Sequence edits to a nanobody designed against a nucleotidyltransferase from Alphaproteobacteria

Target sequence: MMHPFYDNKINLEGIKYLFELLSAYQMGTVSLPVLADKLDTARSGLIFPEKEWLDTYCKFWGAIEECNALALDAGQTSVLPEHQQFLDDTVIKLQRFFSNTFPVQNQSKV

Starting nanobody, numbered sequentially along the chain: QVQLVESGGGLVQAGDSLRLACAASGITSSLFGMGWFRQAPGKEREYIARISLYLGTAYYADSVKGRYTISRDNAKNTAYLQMNSLKPEDTANYYCAASLRRGRDSSESAYDYWGQGTQVTVSS

Folding the sequences together gives this model.
Amino acid sequence: MMHPFYDNKINLEGIKYLFELLSAYQMGTVSLPVLADKLDTARSGLIFPEKEWLDTYCKFWGAIEECNALALDAGQTSVLPEHQQFLDDTVIKLQRFFSNTFPVQNQSKV
Amino acid sequence: QVQLVESGGGLVQAGDSLRLACAASGITSSLFGMGWFRQAPGKEREYIARISLYLGTAYYADSVKGRYTISRDNAKNTAYLQMNSLKPEDTANYYCAASLRRGRDSSESAYDYWGQGTQVTVSS
């Protein structure tokens, strides 16, 4: 029923940090390149993530990193205007994904 | 593993249109882009176009801008190349390629998977 990944305090704290990182991006205190970098590097700190959870996380990271890479290719660190709505939606969906990661008995701590 | 299968090549006359398709099969979800290259006899392989699989944004080499359109089917990891106003100098073997690298890099080394090619011949 519950995979050990979901009952590991290191993973819970890591996901909480990532949720707050997304919030900081939305408030403008974290730039897009920093967000993309920290999402990539924080992944390696998760303890044996469940395969399907990791696959979903990587799709969200991939979408954010593509926005970052295309902005950098255009010589800027802010998202390209034509990608703004997609990026905003992706960030919101990733926050929801993190909030839903914990079983019902643990949701009050997110 | 990722396999790329091109279709739609053939013999056409100058001024005609042709649509190529490239389907990626396999179990990878980490592809960032698909693109097209071409190689005319005795020439080096030339970048044509790339589409972002996440964003749908298309990029083109200057040599084909305005005549070719790259598009994708989000559900199938399939890219299409619509070629209009074809000229004899468009005669080439057209290769589909797929990339694990984000962004719009147009170099051959940025592409990790390649199809076997489909011949397009444009007669005058």

All structures and binding outcomes described here were predicted by computation, and none was measured.

Mutant 1. Phe32→Leu + Ser52→Asn + Tyr54→Gln + Thr57→Leu sent computed binding sharply down from the starting design, the initial template. In that template, Phe32 of CDR1 lay against the target's Trp61, Gly62 and Glu66, and Tyr54 of CDR2 covered Gly62, Ala63 and Glu66. Also in CDR2, Ser52 and Thr57 hydrogen-bonded to target Glu66 and His83, respectively. The mutant could not be placed reliably on the target. Removing aromatic rings from a helical surface and altering hydrogen-bonding groups were both plausible costs, but their effects could not be separated.

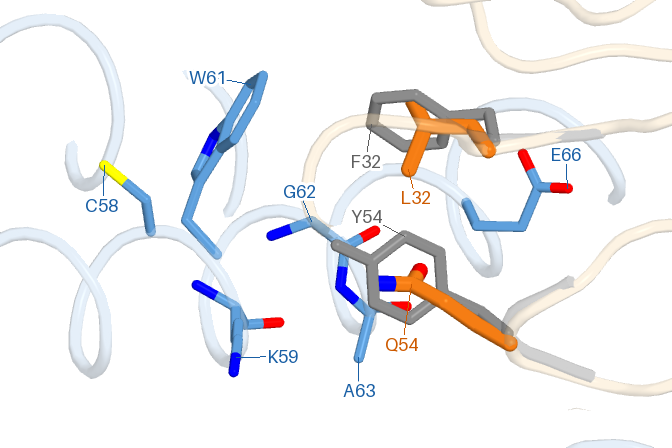
Tyr54→Gln and Phe32→Leu, laid onto the template's pose near target Trp61, Gly62, Ala63 and Glu66, with old side chains in gray, new ones in orange and target residues in blue. Dashes in these pictures mark polar contacts in a single prediction; the text goes by what most predictions agree on, which may be fewer bonds.

Mutant 2. With Tyr59→Arg in CDR2, computed binding went down steeply. The tyrosine had rested on the target's Leu70, and the mutant had no dependable docking position. A flexible, charged side chain may have covered that leucine less well than a flat ring.

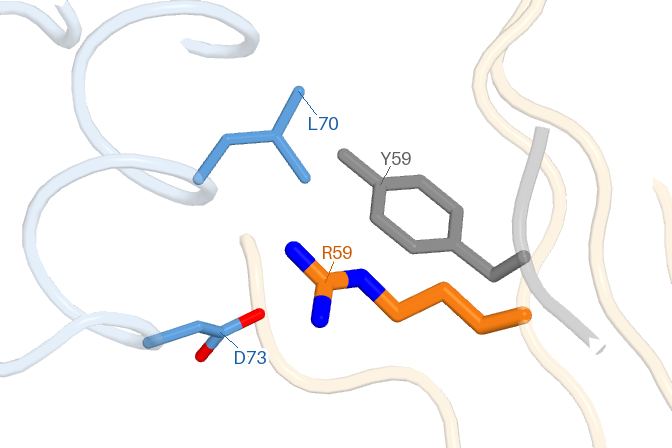
Tyr59→Arg beside target Leu70 and Asp73.

Mutant 3. Thr57→His also took computed binding far down. The threonine had hydrogen-bonded to target His83. A bulkier, rigid imidazole may have been unable to reproduce that geometry, although the predicted complex was too uncertain to show this.

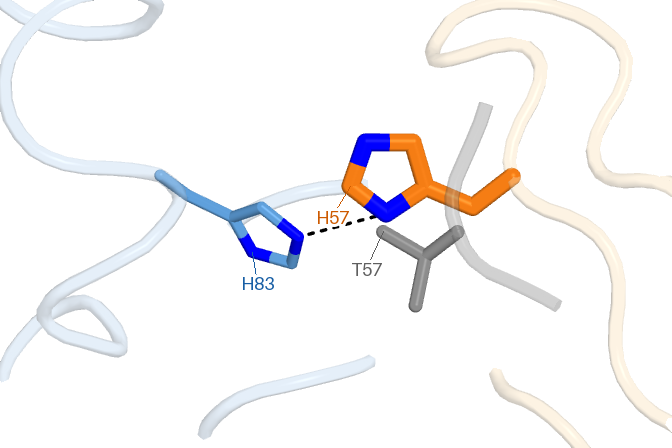
Thr57→His beside target His83.

Mutant 4. For Phe32→Trp + Ser52→Tyr + Tyr54→Gln + Arg104→Lys, computed binding went down by a wide margin. Arg104 of CDR3 had touched target Leu70 and Asp73, with a backbone hydrogen bond to the latter. Lysine preserved its charge, while the other edits enlarged or replaced side chains gathered around target Glu66. Crowding there was possible, but no credible pose emerged and no single edit could be blamed.

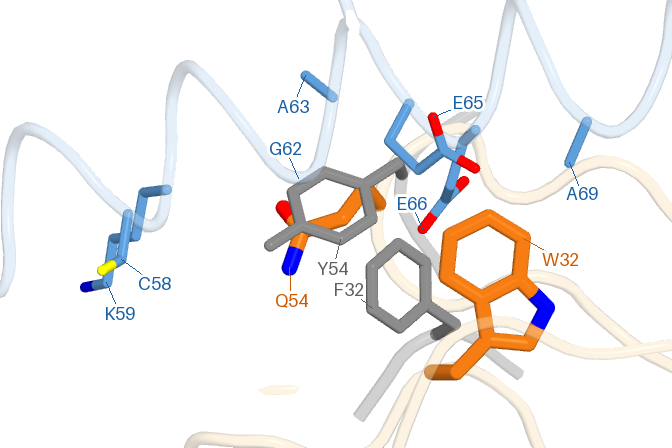
Tyr54→Gln and Phe32→Trp near target Gly62, Ala63, Glu65 and Glu66.

Mutant 5. Phe32→Thr + Ser52→Tyr + Arg102→Asn + Arg104→Tyr brought computed binding well down. In the template, Arg102 of CDR3 had formed a salt bridge with target Glu65 and lain along Glu66 and Ala69. The mutant gave up that charge pair, the ring at 32 and the small hydroxyl-bearing residue at 52 together. Its placement was unresolved, as was the cost of each edit.

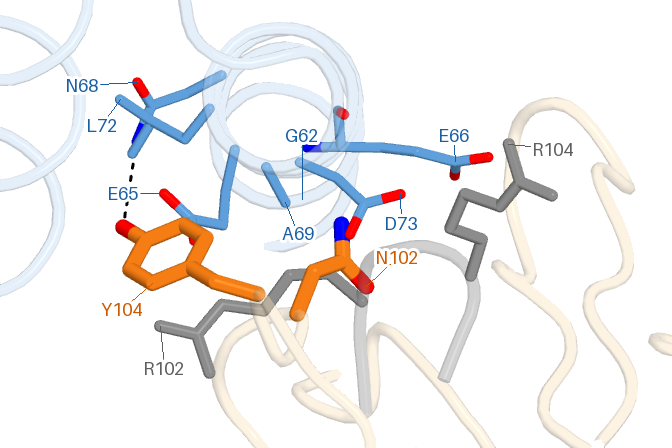
Arg102→Asn and Arg104→Tyr near target Glu65, Glu66, Ala69 and Asp73.

Mutant 6. After Ser52→Leu + Tyr54→Met + Leu55→Gly + Gly103→Ala, computed binding went sharply down. Leu55 of CDR2 had nestled among target Glu66, Cys67, His83 and Phe86, and Gly103 of CDR3 had made a backbone hydrogen bond to Glu66. Glycine at 55 offered no side chain to fill that site, and leucine at 52 had no hydroxyl for the glutamate. Either might have mattered, but no trustworthy complex was obtained. The starting design remained the template.

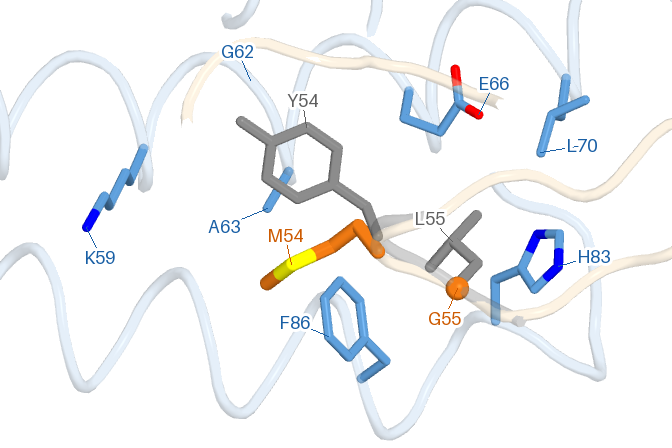
Tyr54→Met and Leu55→Gly, laid onto the template's pose near target Ala63, Glu66, His83 and Phe86.

Mutant 7. With Ser29→Tyr + Thr57→Arg + Arg102→Ala + Arg104→His, computed binding went up. Tyr29 in CDR1 touched target Lys59, as the serine had. Arg57 lay against Leu70, and the hydrogen bond to His83 was gone. Ala102 still touched Glu65, without a salt bridge, while His104 kept the backbone hydrogen bond to Asp73 but no longer reached Leu70.

Residues that had not been edited changed their contacts too. Gly103 lost its backbone hydrogen bond to target Glu66, whereas Tyr54 and Leu55 gained such bonds, and Leu55 now reached Leu70. This suggested that CDR2 had settled more closely around the glutamate, although no individual edit could be credited. The Glu65 salt bridge and the His83 hydrogen bond were evidently dispensable in this combination. All four edits entered the template.

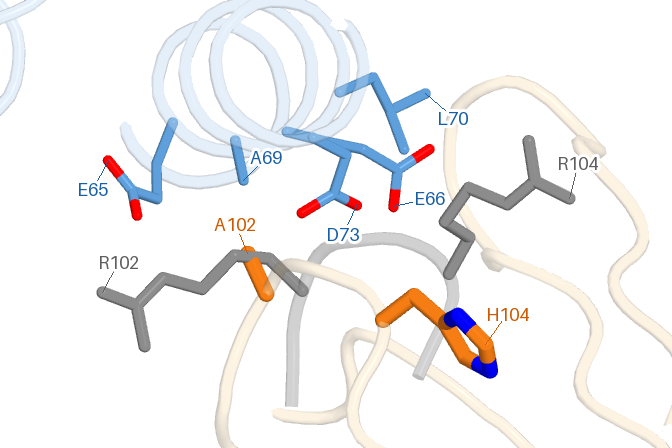
Arg102→Ala and Arg104→His near target Glu65, Glu66, Ala69, Leu70 and Asp73.

Mutant 8. Ser52→Thr moved computed binding up again. Like serine, threonine both hydrogen-bonded to target Glu66 and sat against it. Elsewhere, the nanobody's Tyr59 lost a hydrogen bond that it had made to Asp73 in the template. The contacts did not account for the gain, though a β-branched side chain may have held the hydroxyl more steadily. Thr52 was carried forward.

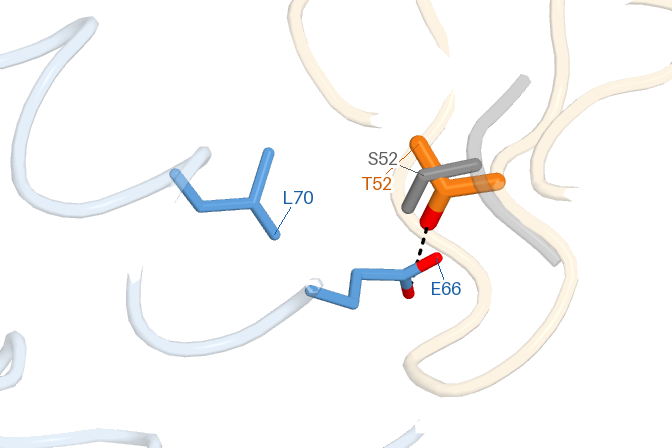
Ser52→Thr beside target Glu66 and Leu70.

Mutant 9. Computed binding went up with Leu100→Arg in CDR3. Neither residue made persistent contact with the target, so the interface offered no direct explanation. Long-range attraction to this acidic face, or an effect on the loop's shape, was conceivable. This mutant became the template.

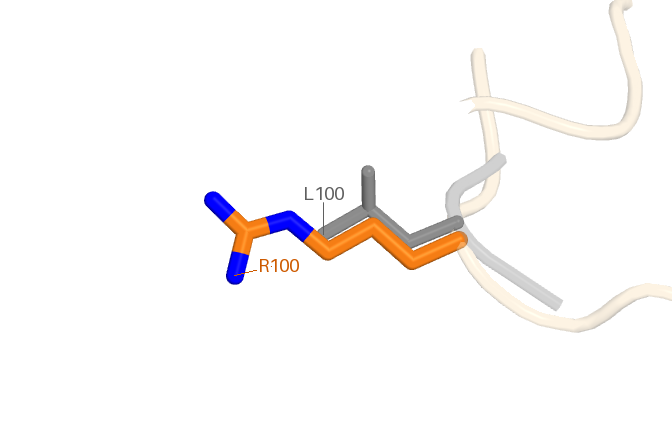
Leu100→Arg, with no target residue near enough to be drawn.

Mutant 10. Tyr54→Lys took computed binding down. Lysine touched the same target residues, Gly62, Ala63 and Glu66, and retained the backbone hydrogen bond to Glu66. Glycine and alanine leave a fairly flat patch on a helix, which a broad ring probably covered better than a slender chain. The template kept its tyrosine.

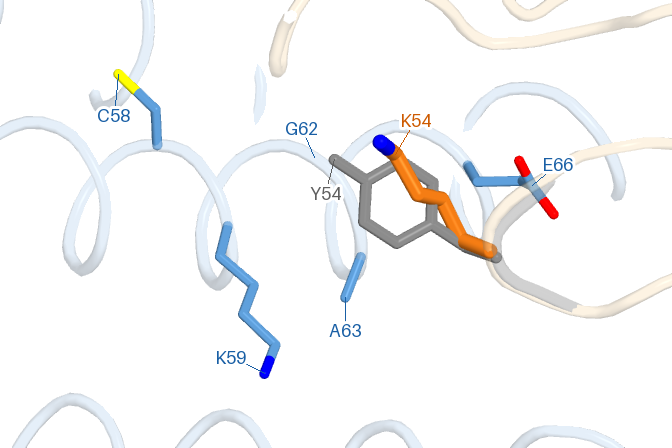
Tyr54→Lys near target Gly62, Ala63 and Glu66.

Mutant 11. When the edit was Tyr54→Pro, computed binding went far down, and the nanobody's position on the target became uncertain. Proline lacks an amide hydrogen and restricts the backbone. Besides removing the aromatic ring, it probably disrupted the way the CDR2 main chain hydrogen-bonded to target Glu66.

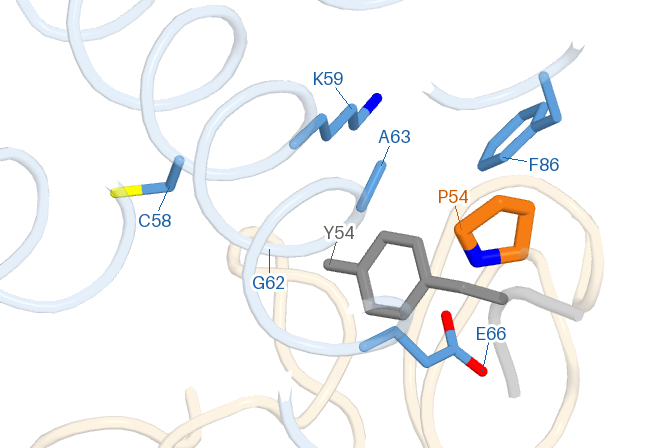
Tyr54→Pro near target Gly62, Ala63, Glu66 and Phe86.

Mutant 12. Phe32→Tyr drove computed binding steeply down. The template's phenylalanine touched target Trp61, Gly62, Glu65 and Glu66. Tyrosine kept the others but lost Glu66, and the nanobody's Tyr54 picked up a contact with Lys59. The added hydroxyl may have found no room or partner in a snug site, displacing the ring and its neighbor.

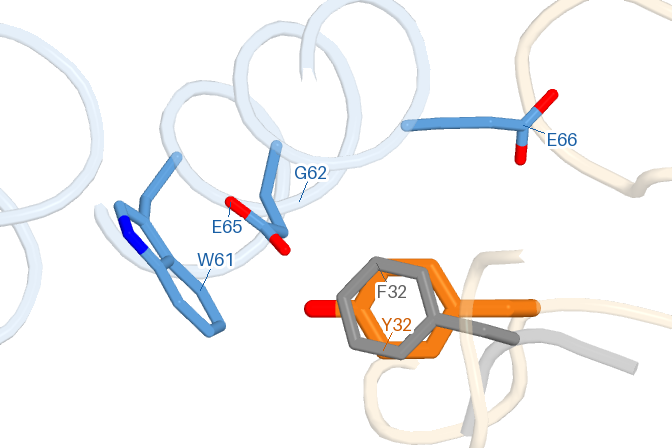
Phe32→Tyr near target Trp61, Gly62, Glu65 and Glu66.

Mutant 13. Computed binding went down for Tyr54→Glu. The glutamate held on to target Ala63 and Glu66, including the backbone hydrogen bond, but left Gly62 and reached Phe86. The nanobody's Phe32 also lost touch with Glu66, and Leu53 lost its backbone hydrogen bond to it. Repulsion between the glutamates may have contributed. Since lysine had also lowered predicted binding, however, loss of the ring was the likelier common cause.

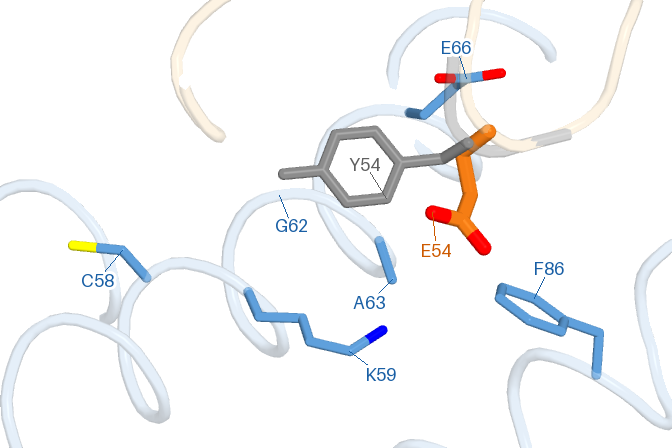
Tyr54→Glu near target Gly62, Ala63, Glu66 and Phe86.

Mutant 14. On the edit Phe32→Arg, computed binding went down heavily. Arginine stayed against target Trp61 and Gly62 but no longer touched Glu65 or Glu66, so its charge found no partner in either. As in mutant 12, the nanobody's Tyr54 came into contact with Lys59. Together, these mutants suggested that position 32 needed a nonpolar ring of closely matched size, despite the acidic surroundings.

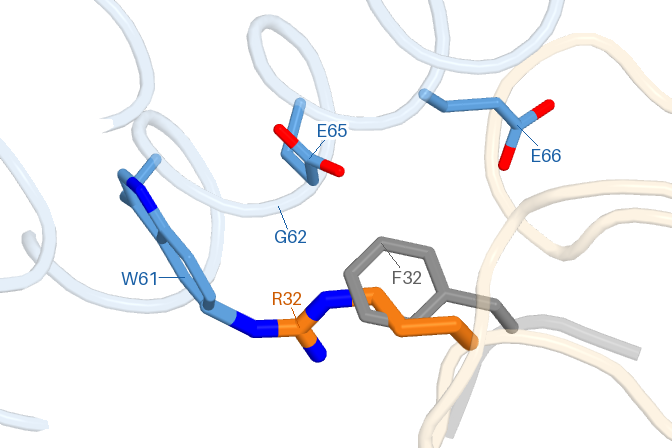
Phe32→Arg near target Trp61, Gly62, Glu65 and Glu66.

Mutant 15. Leu55→Met sent computed binding a long way down. Methionine preserved the backbone hydrogen bond to target Glu66 and the contacts with Glu66, Cys67, His83 and Phe86, but lost Leu70. The nanobody's Tyr54 again touched Lys59. Leucine's branched end apparently spanned this pocket in a way that an unbranched chain of similar hydrophobicity did not.

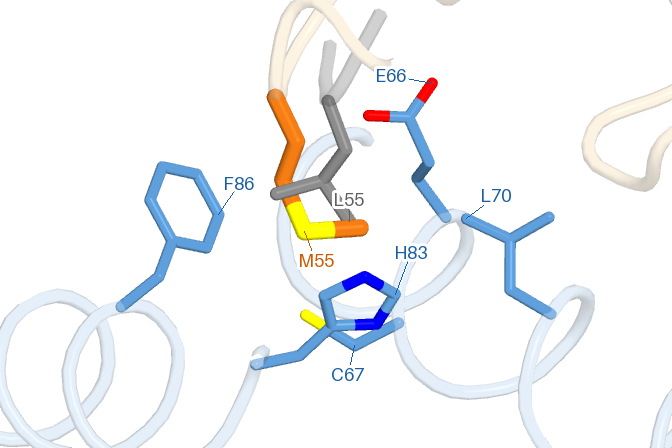
Leu55→Met among target Glu66, Cys67, Leu70, His83 and Phe86.

Mutant 16. Tyr29→Ser + Thr52→Ser + Ala102→Arg + His104→Arg restored the starting residues at these positions, and computed binding went sharply down. In the template, Tyr29 spread over target Asp55, Cys58 and Lys59, Thr52 hydrogen-bonded to Glu66, Ala102 touched Glu65 and His104 made its backbone bond to Asp73. The mutant yielded no reliable arrangement. Arg57 and Arg100, both still present, were thus insufficient to sustain the predicted gain, although the reversions could not be weighed individually.

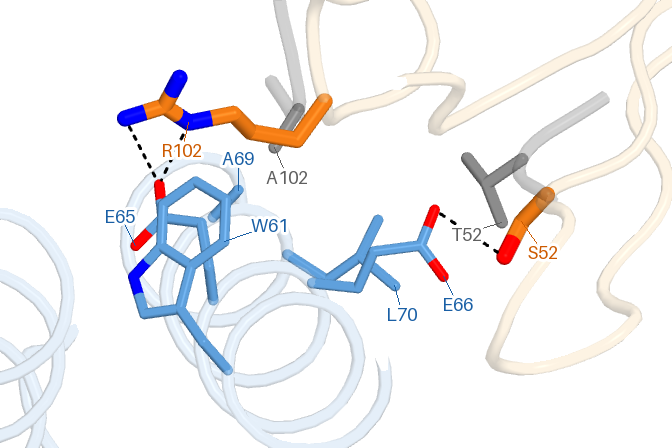
Ala102→Arg and Thr52→Ser near target Glu65, Glu66, Ala69 and Leu70.

Mutant 17. With Tyr29→Trp, computed binding went down. Tryptophan lay against target Asp55, Cys58 and Lys59, just as tyrosine had, so the contacts left the loss unexplained. The smaller ring and its hydroxyl may have suited this partly charged patch better. The template was unchanged.

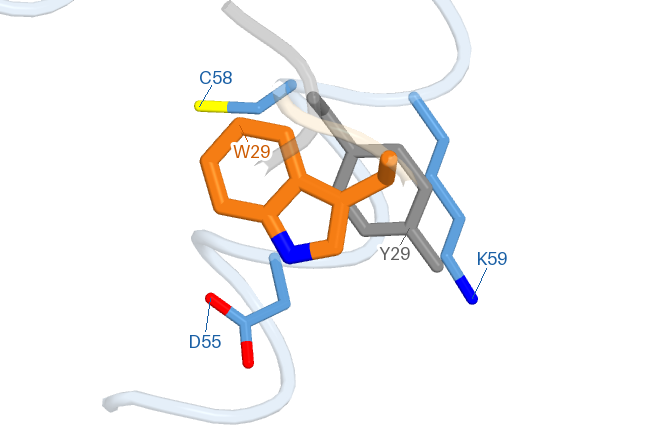
Tyr29→Trp near target Asp55, Cys58 and Lys59.

The best design overall was mutant 9, which carried Ser29→Tyr + Ser52→Thr + Thr57→Arg + Leu100→Arg + Arg102→Ala + Arg104→His. Its computed binding was far above that of the starting design, and its interface was predicted with confidence.

Final sequence: QVQLVESGGGLVQAGDSLRLACAASGITYSLFGMGWFRQAPGKEREYIARITLYLGRAYYADSVKGRYTISRDNAKNTAYLQMNSLKPEDTANYYCAASRRAGHDSSESAYDYWGQGTQVTVSS

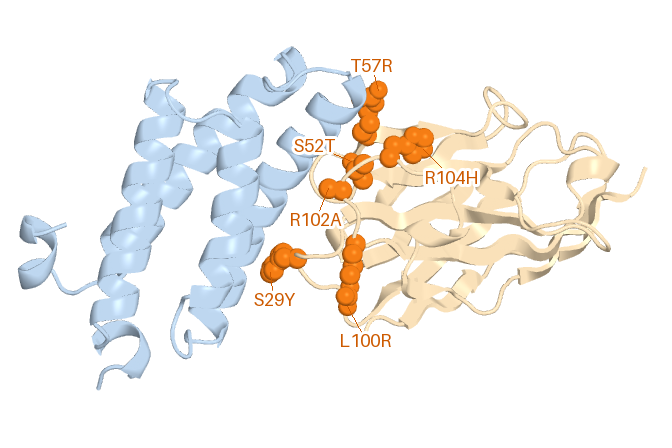
The final complex, with the target in pale blue, the nanobody in pale orange and side chains that differ from the start as orange spheres.

The predictions favored a binder organized around Glu66 on the target's helical face. That glutamate was hydrogen-bonded by a small hydroxyl-bearing residue at nanobody position 52, preferably threonine, and by the backbone of residues 53 to 55. Around it, they favored phenylalanine at 32 against Trp61 and Gly62, tyrosine at 54 over Gly62 and Ala63, and branched leucine at 55 among Cys67, Leu70, His83 and Phe86. Toward the edges, tyrosine was preferred to tryptophan at 29. Ala102 beside Glu65, His104 with its backbone bond to Asp73, and Arg57 were supported only as part of a combination, while Arg100 helped without steady contact.

The predictions disfavored a polar tip or positive charge at 32, charged residues or proline at 54, and methionine at 55, as well as histidine at 57 and arginine at 59 in the starting design. Although this face of the target was acidic, close fit and backbone hydrogen bonding appeared to matter more than direct charge pairing.